# Designing a minibinder against CcmA

The site on cell shape determination protein CcmA, from Candidatus Glassbacteria, consists largely of β-strands that mix hydrophobic and charged side chains. A binder has to replace the water around exposed backbone groups with well-aligned hydrogen bonds while accommodating both kinds of neighbor.

Target sequence: MFNKKHRIVIDSINSVLGESTHLDGKLVFAGTMRIDGKVDGEIFSEKKSGVLNTLIIGEKASISGDIHADTVINSGQICGNIFAASRVAINDPGSLIGDVETAELTVEEGVIFNGKCIMLRQ

Starting binder, 69 residues: MKKELKYTLDDAEEIIVFQPNTKPGEPLTLTVRVKDKDGNIRERTFTFKDIKNLNLVNEDGKLTLRLVQ

In silico complex, binder last:
């Protein structure tokens, strides 16, 4: 039984792309992934029952290409479009050059967001 | 004391968020474009000072814009 009905335990990261890594191509992940390196290509998530796909982008990360997930938390540099069914957050010192489709958008003071956001029904 | 500005709009089709001034003391300009259920397009530009956070949520066709100062 859960601790409270809304808590699903495990503050864990399933996958990590390290700071010294440069991926050129298509990246597919499931669960929670942290990116601290460079990705040139598209990022997709696999839907699994009961699993929310969360992409966490670190301050030194650079992504050129489109992103598909449930939640995207960006503190790095993204040039591309974000398709996140649940939520996008752009946190300082993050930047986004491109468009967003999501149900919830949060933007901190001082970030760069140059694009449009289409607000999906939640 | 925290100040919040709340705006609600019918069925948002497109929202354009600009942060052209990232320097302290310069205002934030937001352009919001909405297409309602009747197909009418409305566009409105807001200018705010001292915004700490911006939050946008579409709750079943009700767009809520919250600005924390």
């Amino acid at each position: 039984m859960f601790n409270k009905k809304h808590r699903i335990v495990i503050d864990s990261i399933n996958s990590v792309l390290g700071e010294s890594t440069h991926l050129d191509g298509k990246l597919v992940f499931a669960g929670t992934m942290r990116i601290d390196g460079k990705v040139d290509g598209e990022i997709f998530s696999e839907k699994k029952s009961g699993v929310l796909n969360t992409l966490i982008i670190g301050e030194k990360a650079s992504i050129s290409g489109d992103i598909h997930a449930d939640t995207v938390i960006n503190s790095g540099q993204i040039c591309g479009n974000i398709f996140a069914a649940s939520r996008v957050a752009i946190n300082d010192p993050g930047s986004l050059i491109g468009d967003v489709e999501t149900a919830e958008l949060t933007v901190e003071e001082g970030v760069i967001f140059n694009g449009k956001c289409i607000m999906l029904r939640q | 004391m925290k100040k919040e500005l709340k705006y609600t709009l019918d069925d948002a089709e497109e929202i354009i968020v600009f942060q052209p001034n990232t320097k302290p003391g310069e205002p934030l300009t937001l352009t919001v474009r909405v297409k309602d259920k009747d197909g009418n397009i409305r566009e409105r530009t807001f200018t705010f000072k001292d915004i700490k956070n911006l939050n946008l949520v579409n709750e079943d066709g009700k767009l809520t814009l919250r600005l924390v100062q």

All structures and changes in binding described here were computed, and none was measured experimentally.

In the starting model, binder strand 5 paired with the target's backbone from A103 to E109, while strand 2 rested against target K116 and M119. Each candidate was made by mutating the incumbent, the best binder so far.

## 1. L56→F + N58→K

Binder L56 paired with target L105 and packed against L105 and M119. Binder N58 hydrogen-bonded to the target backbone at A103, M119, L120 and Q122. The double mutation was predicted to impair binding severely. No reliable complex emerged. Larger side chains may have crowded the area around target M119, though neither mutation could be blamed alone.

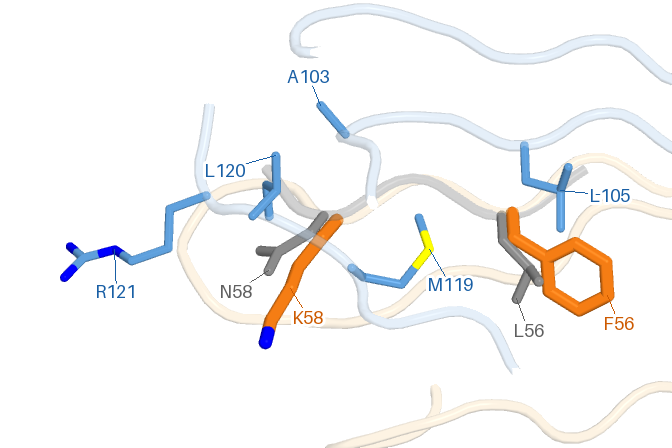
L56→F + N58→K near target L105 and M119, with old side chains gray, new ones orange and target residues blue. Each close-up shows one of several predicted models, with close polar atoms joined by dashes; the text counts only contacts that most of the models share.

## 2. N58→S

Besides its hydrogen bonds, binder N58 packed against target M119, L120 and R121. With serine, predicted binding was reduced. S58 kept the bonds to target A103 and L120 but lost those to M119 and Q122, and binder I15 and D60 lost hold of target M119 and R121, respectively. Serine was probably too short to replace the amide.

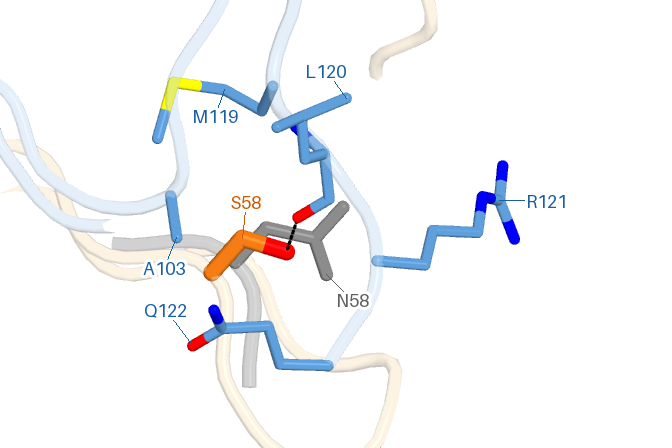
N58→S among target A103 and M119 to Q122.

## 3. E14→N

Binder E14, in strand 2, had no consistent target contact. Its mutation was predicted to be damaging. The candidate could not be placed with confidence, and the contacts did not explain the loss.

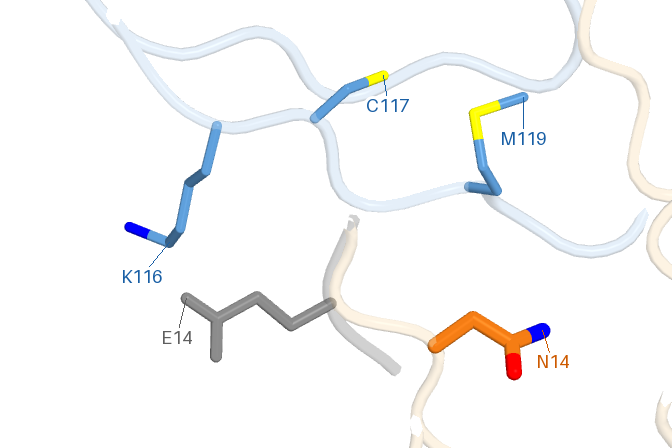
E14→N with target K116, C117 and M119.

## 4. G61→Q

Binder G61 sat in a loop, just grazing target R121. Predicted binding was sharply reduced, with no dependable model of the complex. Glycine allows backbone angles that other residues resist, which this loop may have needed.

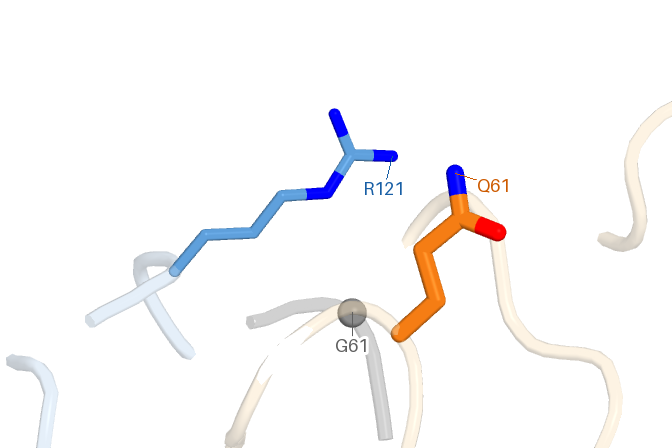
G61→Q beside target R121.

## 5. A12→R

Binder loop residue A12 made no lasting contact with the target. Arginine was predicted to impair binding. Repulsion from target R121 was one possible cause, but the binder's placement was too uncertain to tell.

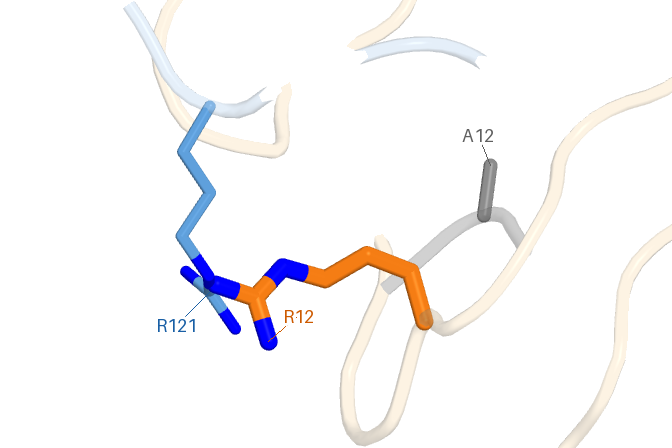
A12→R near target R121, with the candidate overlaid on the incumbent's pose.

## 6. V17→I + N55→W

Binder V17 brushed target G115, while N55, in strand 5, hydrogen-bonded to target E104 and T106. Together the mutations were predicted to be damaging, and the binding mode was unresolved. A bulky indole may have suited those polar partners poorly, but its effect was not isolated.

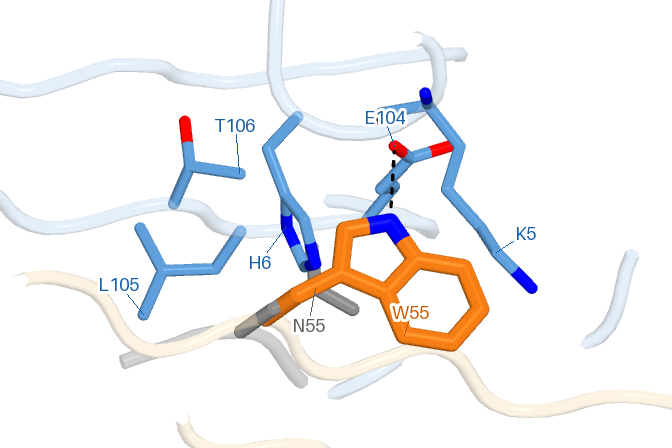
N55→W with target H6, E104 and T106.

## 7. L56→H + N58→L

Binder L56 lay against target L105 and M119, and binder N58 bonded to the nearby target backbone. Predicted binding was greatly reduced, and no trustworthy pose was found. Putting a polar ring in a hydrophobic contact, removing a hydrogen-bonding amide, or both could have been responsible.

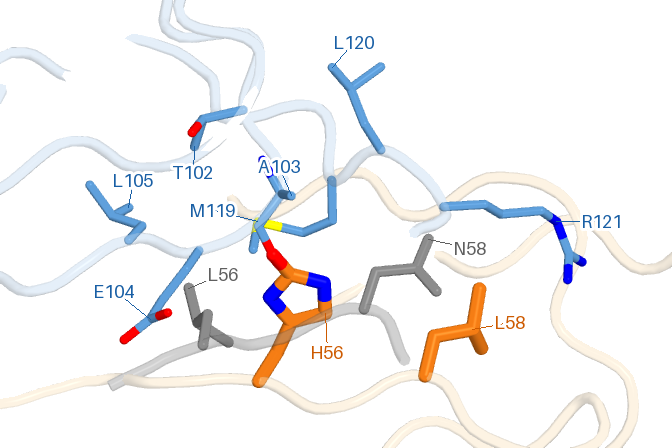
L56→H + N58→L near target A103, L105 and M119.

## 8. G61→V

Binder G61 had only marginal contact with target R121. Valine was predicted to be highly damaging, leaving the complex poorly defined. Since polar glutamine and hydrophobic valine fared alike, the loop probably needed glycine's flexibility or small size. The starting design remained the incumbent.

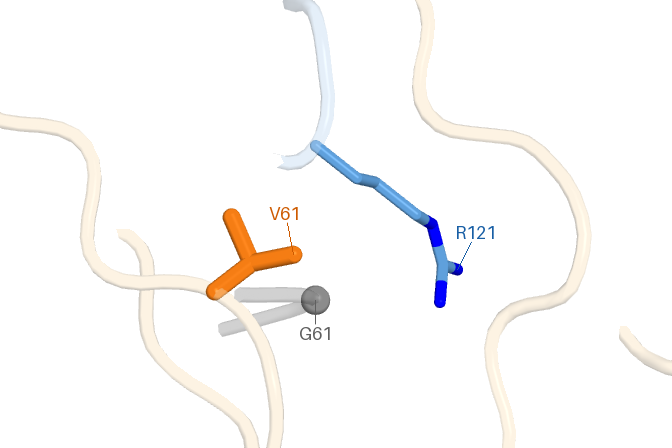
G61→V next to target R121.

## 9. Q19→I

Binder Q19, in strand 2, lightly touched target V107 and F113. Isoleucine was predicted to improve binding, and this candidate became the incumbent. I19 packed against target F113 and formed a backbone hydrogen bond with G115, while binder T22 gained bonds to the backbone of target F113. A hydrophobic, β-branched residue probably both suited the aromatic ring and steadied the strand for pairing.

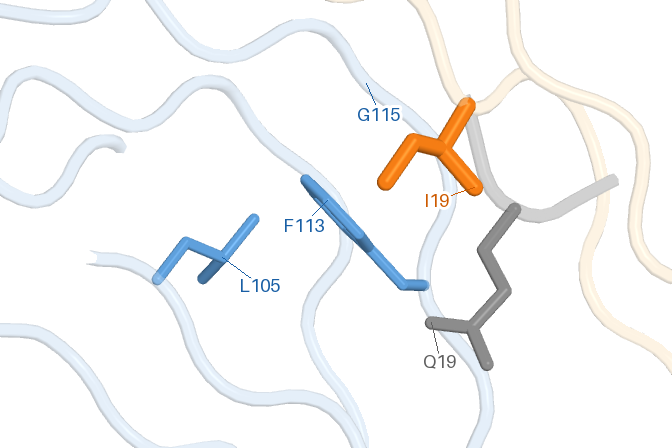
Q19→I with target L105, F113 and G115, the old binder overlaid on the new pose.

## 10. I51→V + N53→L

Binder I51 skimmed target E109 from a loop, and N53, in strand 5, scarcely reached target T106, V107 and E108. Predicted binding was improved, and both mutations joined I19 in the incumbent. V51 stayed peripheral, whereas L53 packed against target F2, T106 and E108, and binder N55 gained contact with target H6. Leucine's aliphatic surface was a plausible cause, although neither mutation was tested alone.

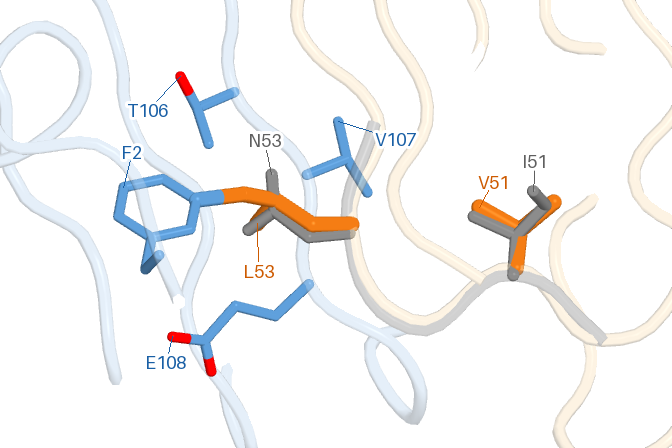
I51→V + N53→L with target F2, T106 and E108.

## 11. F18→E

Binder F18, in strand 2, leaned on target K116. Glutamate was predicted to be tolerated, without a gain, so the incumbent stood. E18 only grazed target G115 and K116 and formed no salt bridge. The aromatic contact apparently contributed little.

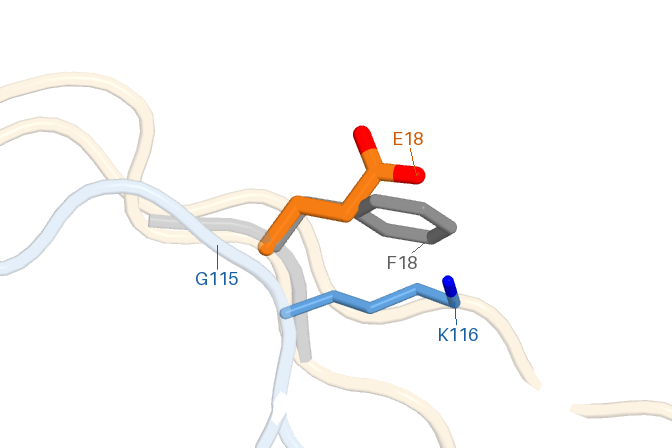
F18→E beside target G115 and K116.

## 12. I15→M + D60→T

In the incumbent, binder I15 paired with and packed against target M119, while binder D60 held target R121 through a backbone hydrogen bond and a salt bridge. The pair of mutations was predicted to impair binding. M15 kept both contacts, and neutral T60 kept only the hydrogen bond. The lost charge pairing was the likeliest cause, though a cost from methionine could not be excluded.

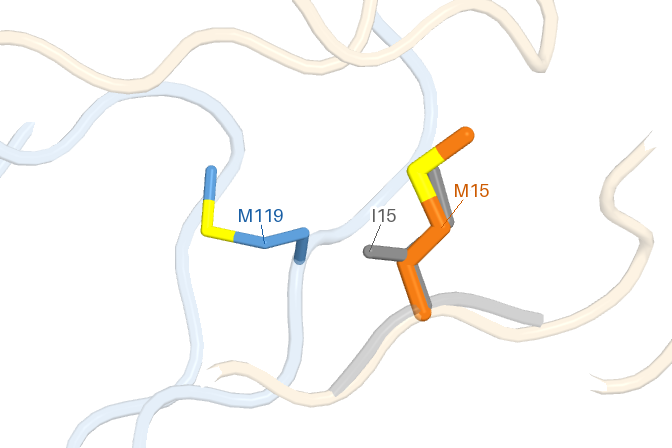
I15→M against target M119.

## 13. E13→D + V17→A

Binder E13 had no regular target partner, and binder V17 paired with target C117 and packed against M119. Predicted binding was essentially unchanged, and neither mutation was kept. D13 gained a salt bridge to target R121, while the smaller A17 retained the backbone bond but lost the packing. The effects may have cancelled, or both may have been small.

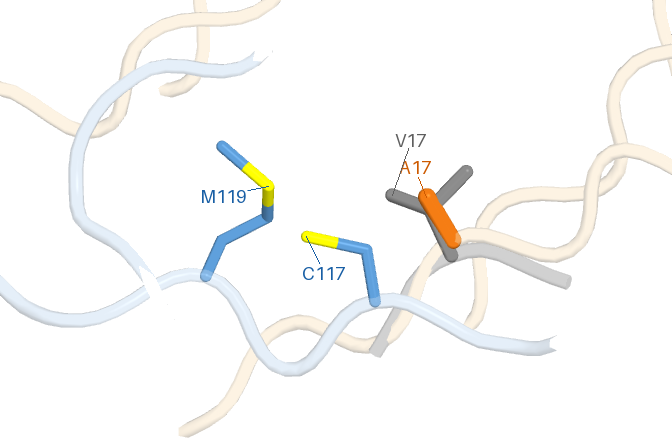
V17→A with target C117 and M119.

## 14. P20→K

Binder P20, in strand 2, made glancing contact with target F113 and N114. Lysine was predicted to be advantageous and was carried forward. K20 itself touched them just as lightly, but binder N21 gained hydrogen bonds to target V111 and N114. Target H6 switched from binder N55 to L53, and binder V17 and T22 lost contacts with target M119 and V111, respectively. Removing proline's ring probably let the neighboring backbone align better.

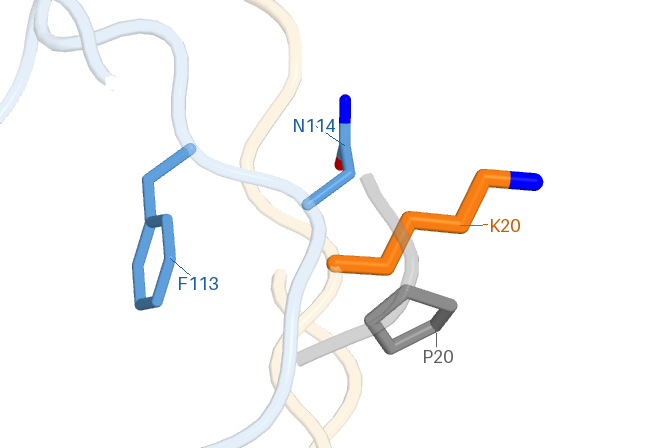
P20→K near target F113 and N114.

## 15. K52→F

Binder K52, in strand 5, packed against target F2 and paired with the backbone of E109. With phenylalanine, predicted binding was reduced. F52 kept the backbone bond but lay against target E109 instead of F2. Losing that contact, or the positive charge beside a glutamate, may have been the cost.

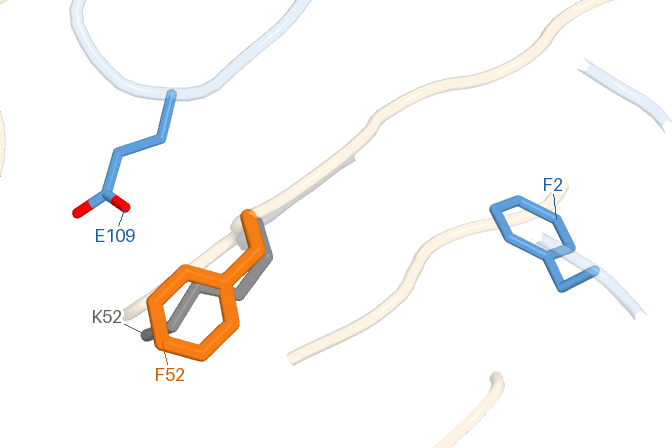
K52→F with target F2 and E109.

## 16. L53→K + L65→I

Binder L53 contacted target F2, H6, T106 and E108, while binder L65, in strand 6, had no stable target contact. The combination was predicted to be tolerated but did not displace the incumbent. K53 packed only against target T106, and I65 remained uninvolved. Lysine's methylene chain may have stood in for leucine there, suggesting that the wider packing was dispensable.

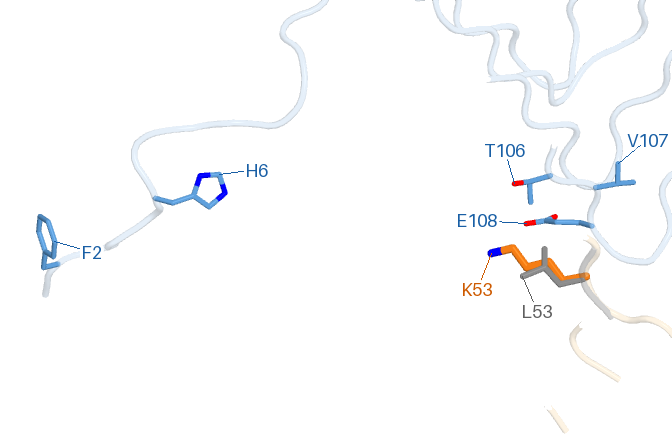
L53→K among target F2, H6, T106 and E108.

## 17. L53→P

Binder L53 packed against target F2, H6, T106 and E108 from within the paired stretch of strand 5. Proline was predicted to impair binding severely. P53 retained only target F2 and E108, binder K52 lost its backbone bond to target E109, and binder I16 parted from target I118. Proline, with its constrained ring and missing amide hydrogen, probably distorted the strand.

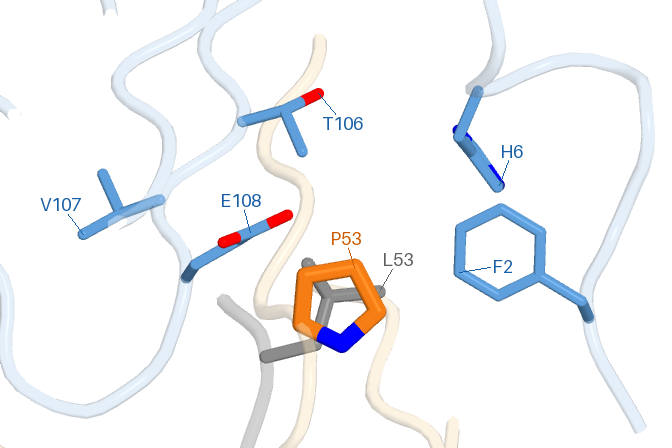
L53→P with target F2, H6, T106 and E108.

## 18. E59→D

Binder E59, in strand 5, hardly touched target Q122. Shortening it left predicted binding about unchanged, and the incumbent stayed. D59 remained marginal, although binder D60 gained a backbone bond to target Q122. Side-chain length seemed to matter little here.

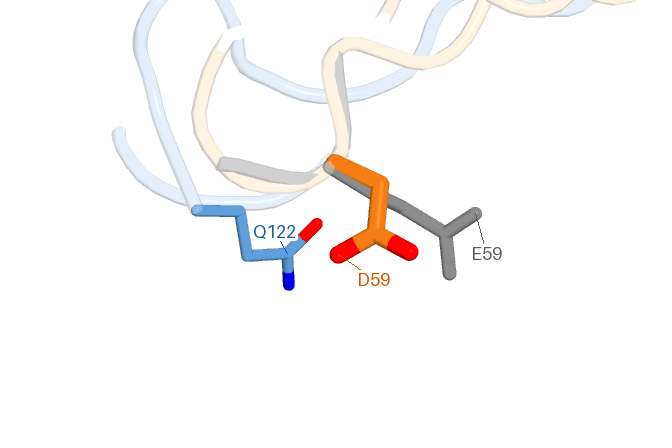
E59→D beside target Q122.

## 19. V57→I

Binder V57, also in strand 5, rested against target E104. Isoleucine was predicted to be tolerated, with no clear benefit, and was not adopted. I57 reached target Q122 as well as E104. Both β-branched residues suit a strand, and an extra methyl group probably added little against polar neighbors.

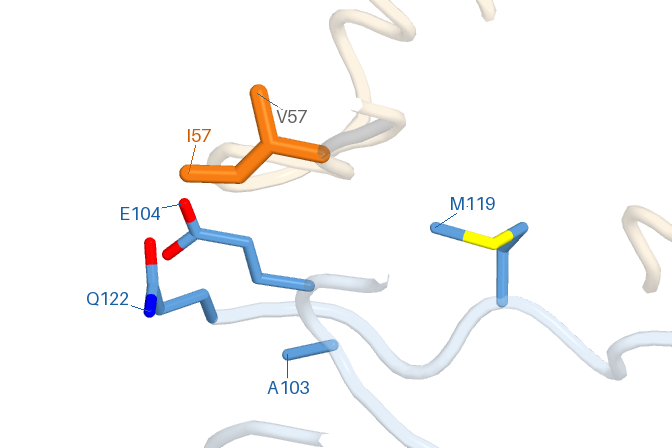
V57→I near target E104 and Q122.

## The resulting design

Candidate 14 was the best overall, carrying Q19→I + P20→K + I51→V + N53→L. Its predicted binding was greatly improved over the start, and its interface was modelled with confidence.

Final sequence: MKKELKYTLDDAEEIIVFIKNTKPGEPLTLTVRVKDKDGNIRERTFTFKDVKLLNLVNEDGKLTLRLVQ

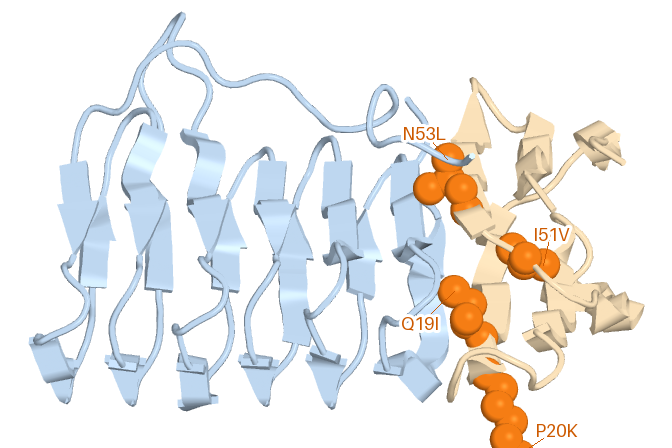
The final complex, with the target pale blue, the binder pale orange and side chains that differ from the start as orange spheres.

## What the predictions favor

The predictions favored a binder that paired with two stretches of target backbone: strand 5 along A103 to E109, and strand 2 along F113 to M119. In strand 2, they preferred hydrophobic, β-branched I19 against target F113, followed by lysine rather than proline, with binder N21 making hydrogen bonds.

In strand 5, the favored side chains were lysine at 52 near target F2 and E109, an aliphatic chain at 53 reaching target T106, and an amide at 58 bonding to the target backbone. Polar N55 by target E104 and T106, hydrophobic L56 on target L105 and M119, and acidic D60 at target R121 also looked worth keeping, though each was changed only alongside another mutation.

Binder positions 18, 57 and 59 accepted the substitutions tried. The predictions argued against proline in the pairing strands, serine at 58, phenylalanine at 52 and replacing binder G61. They also disfavored A12→R and E14→N, so a residue with little target contact was not necessarily free to change.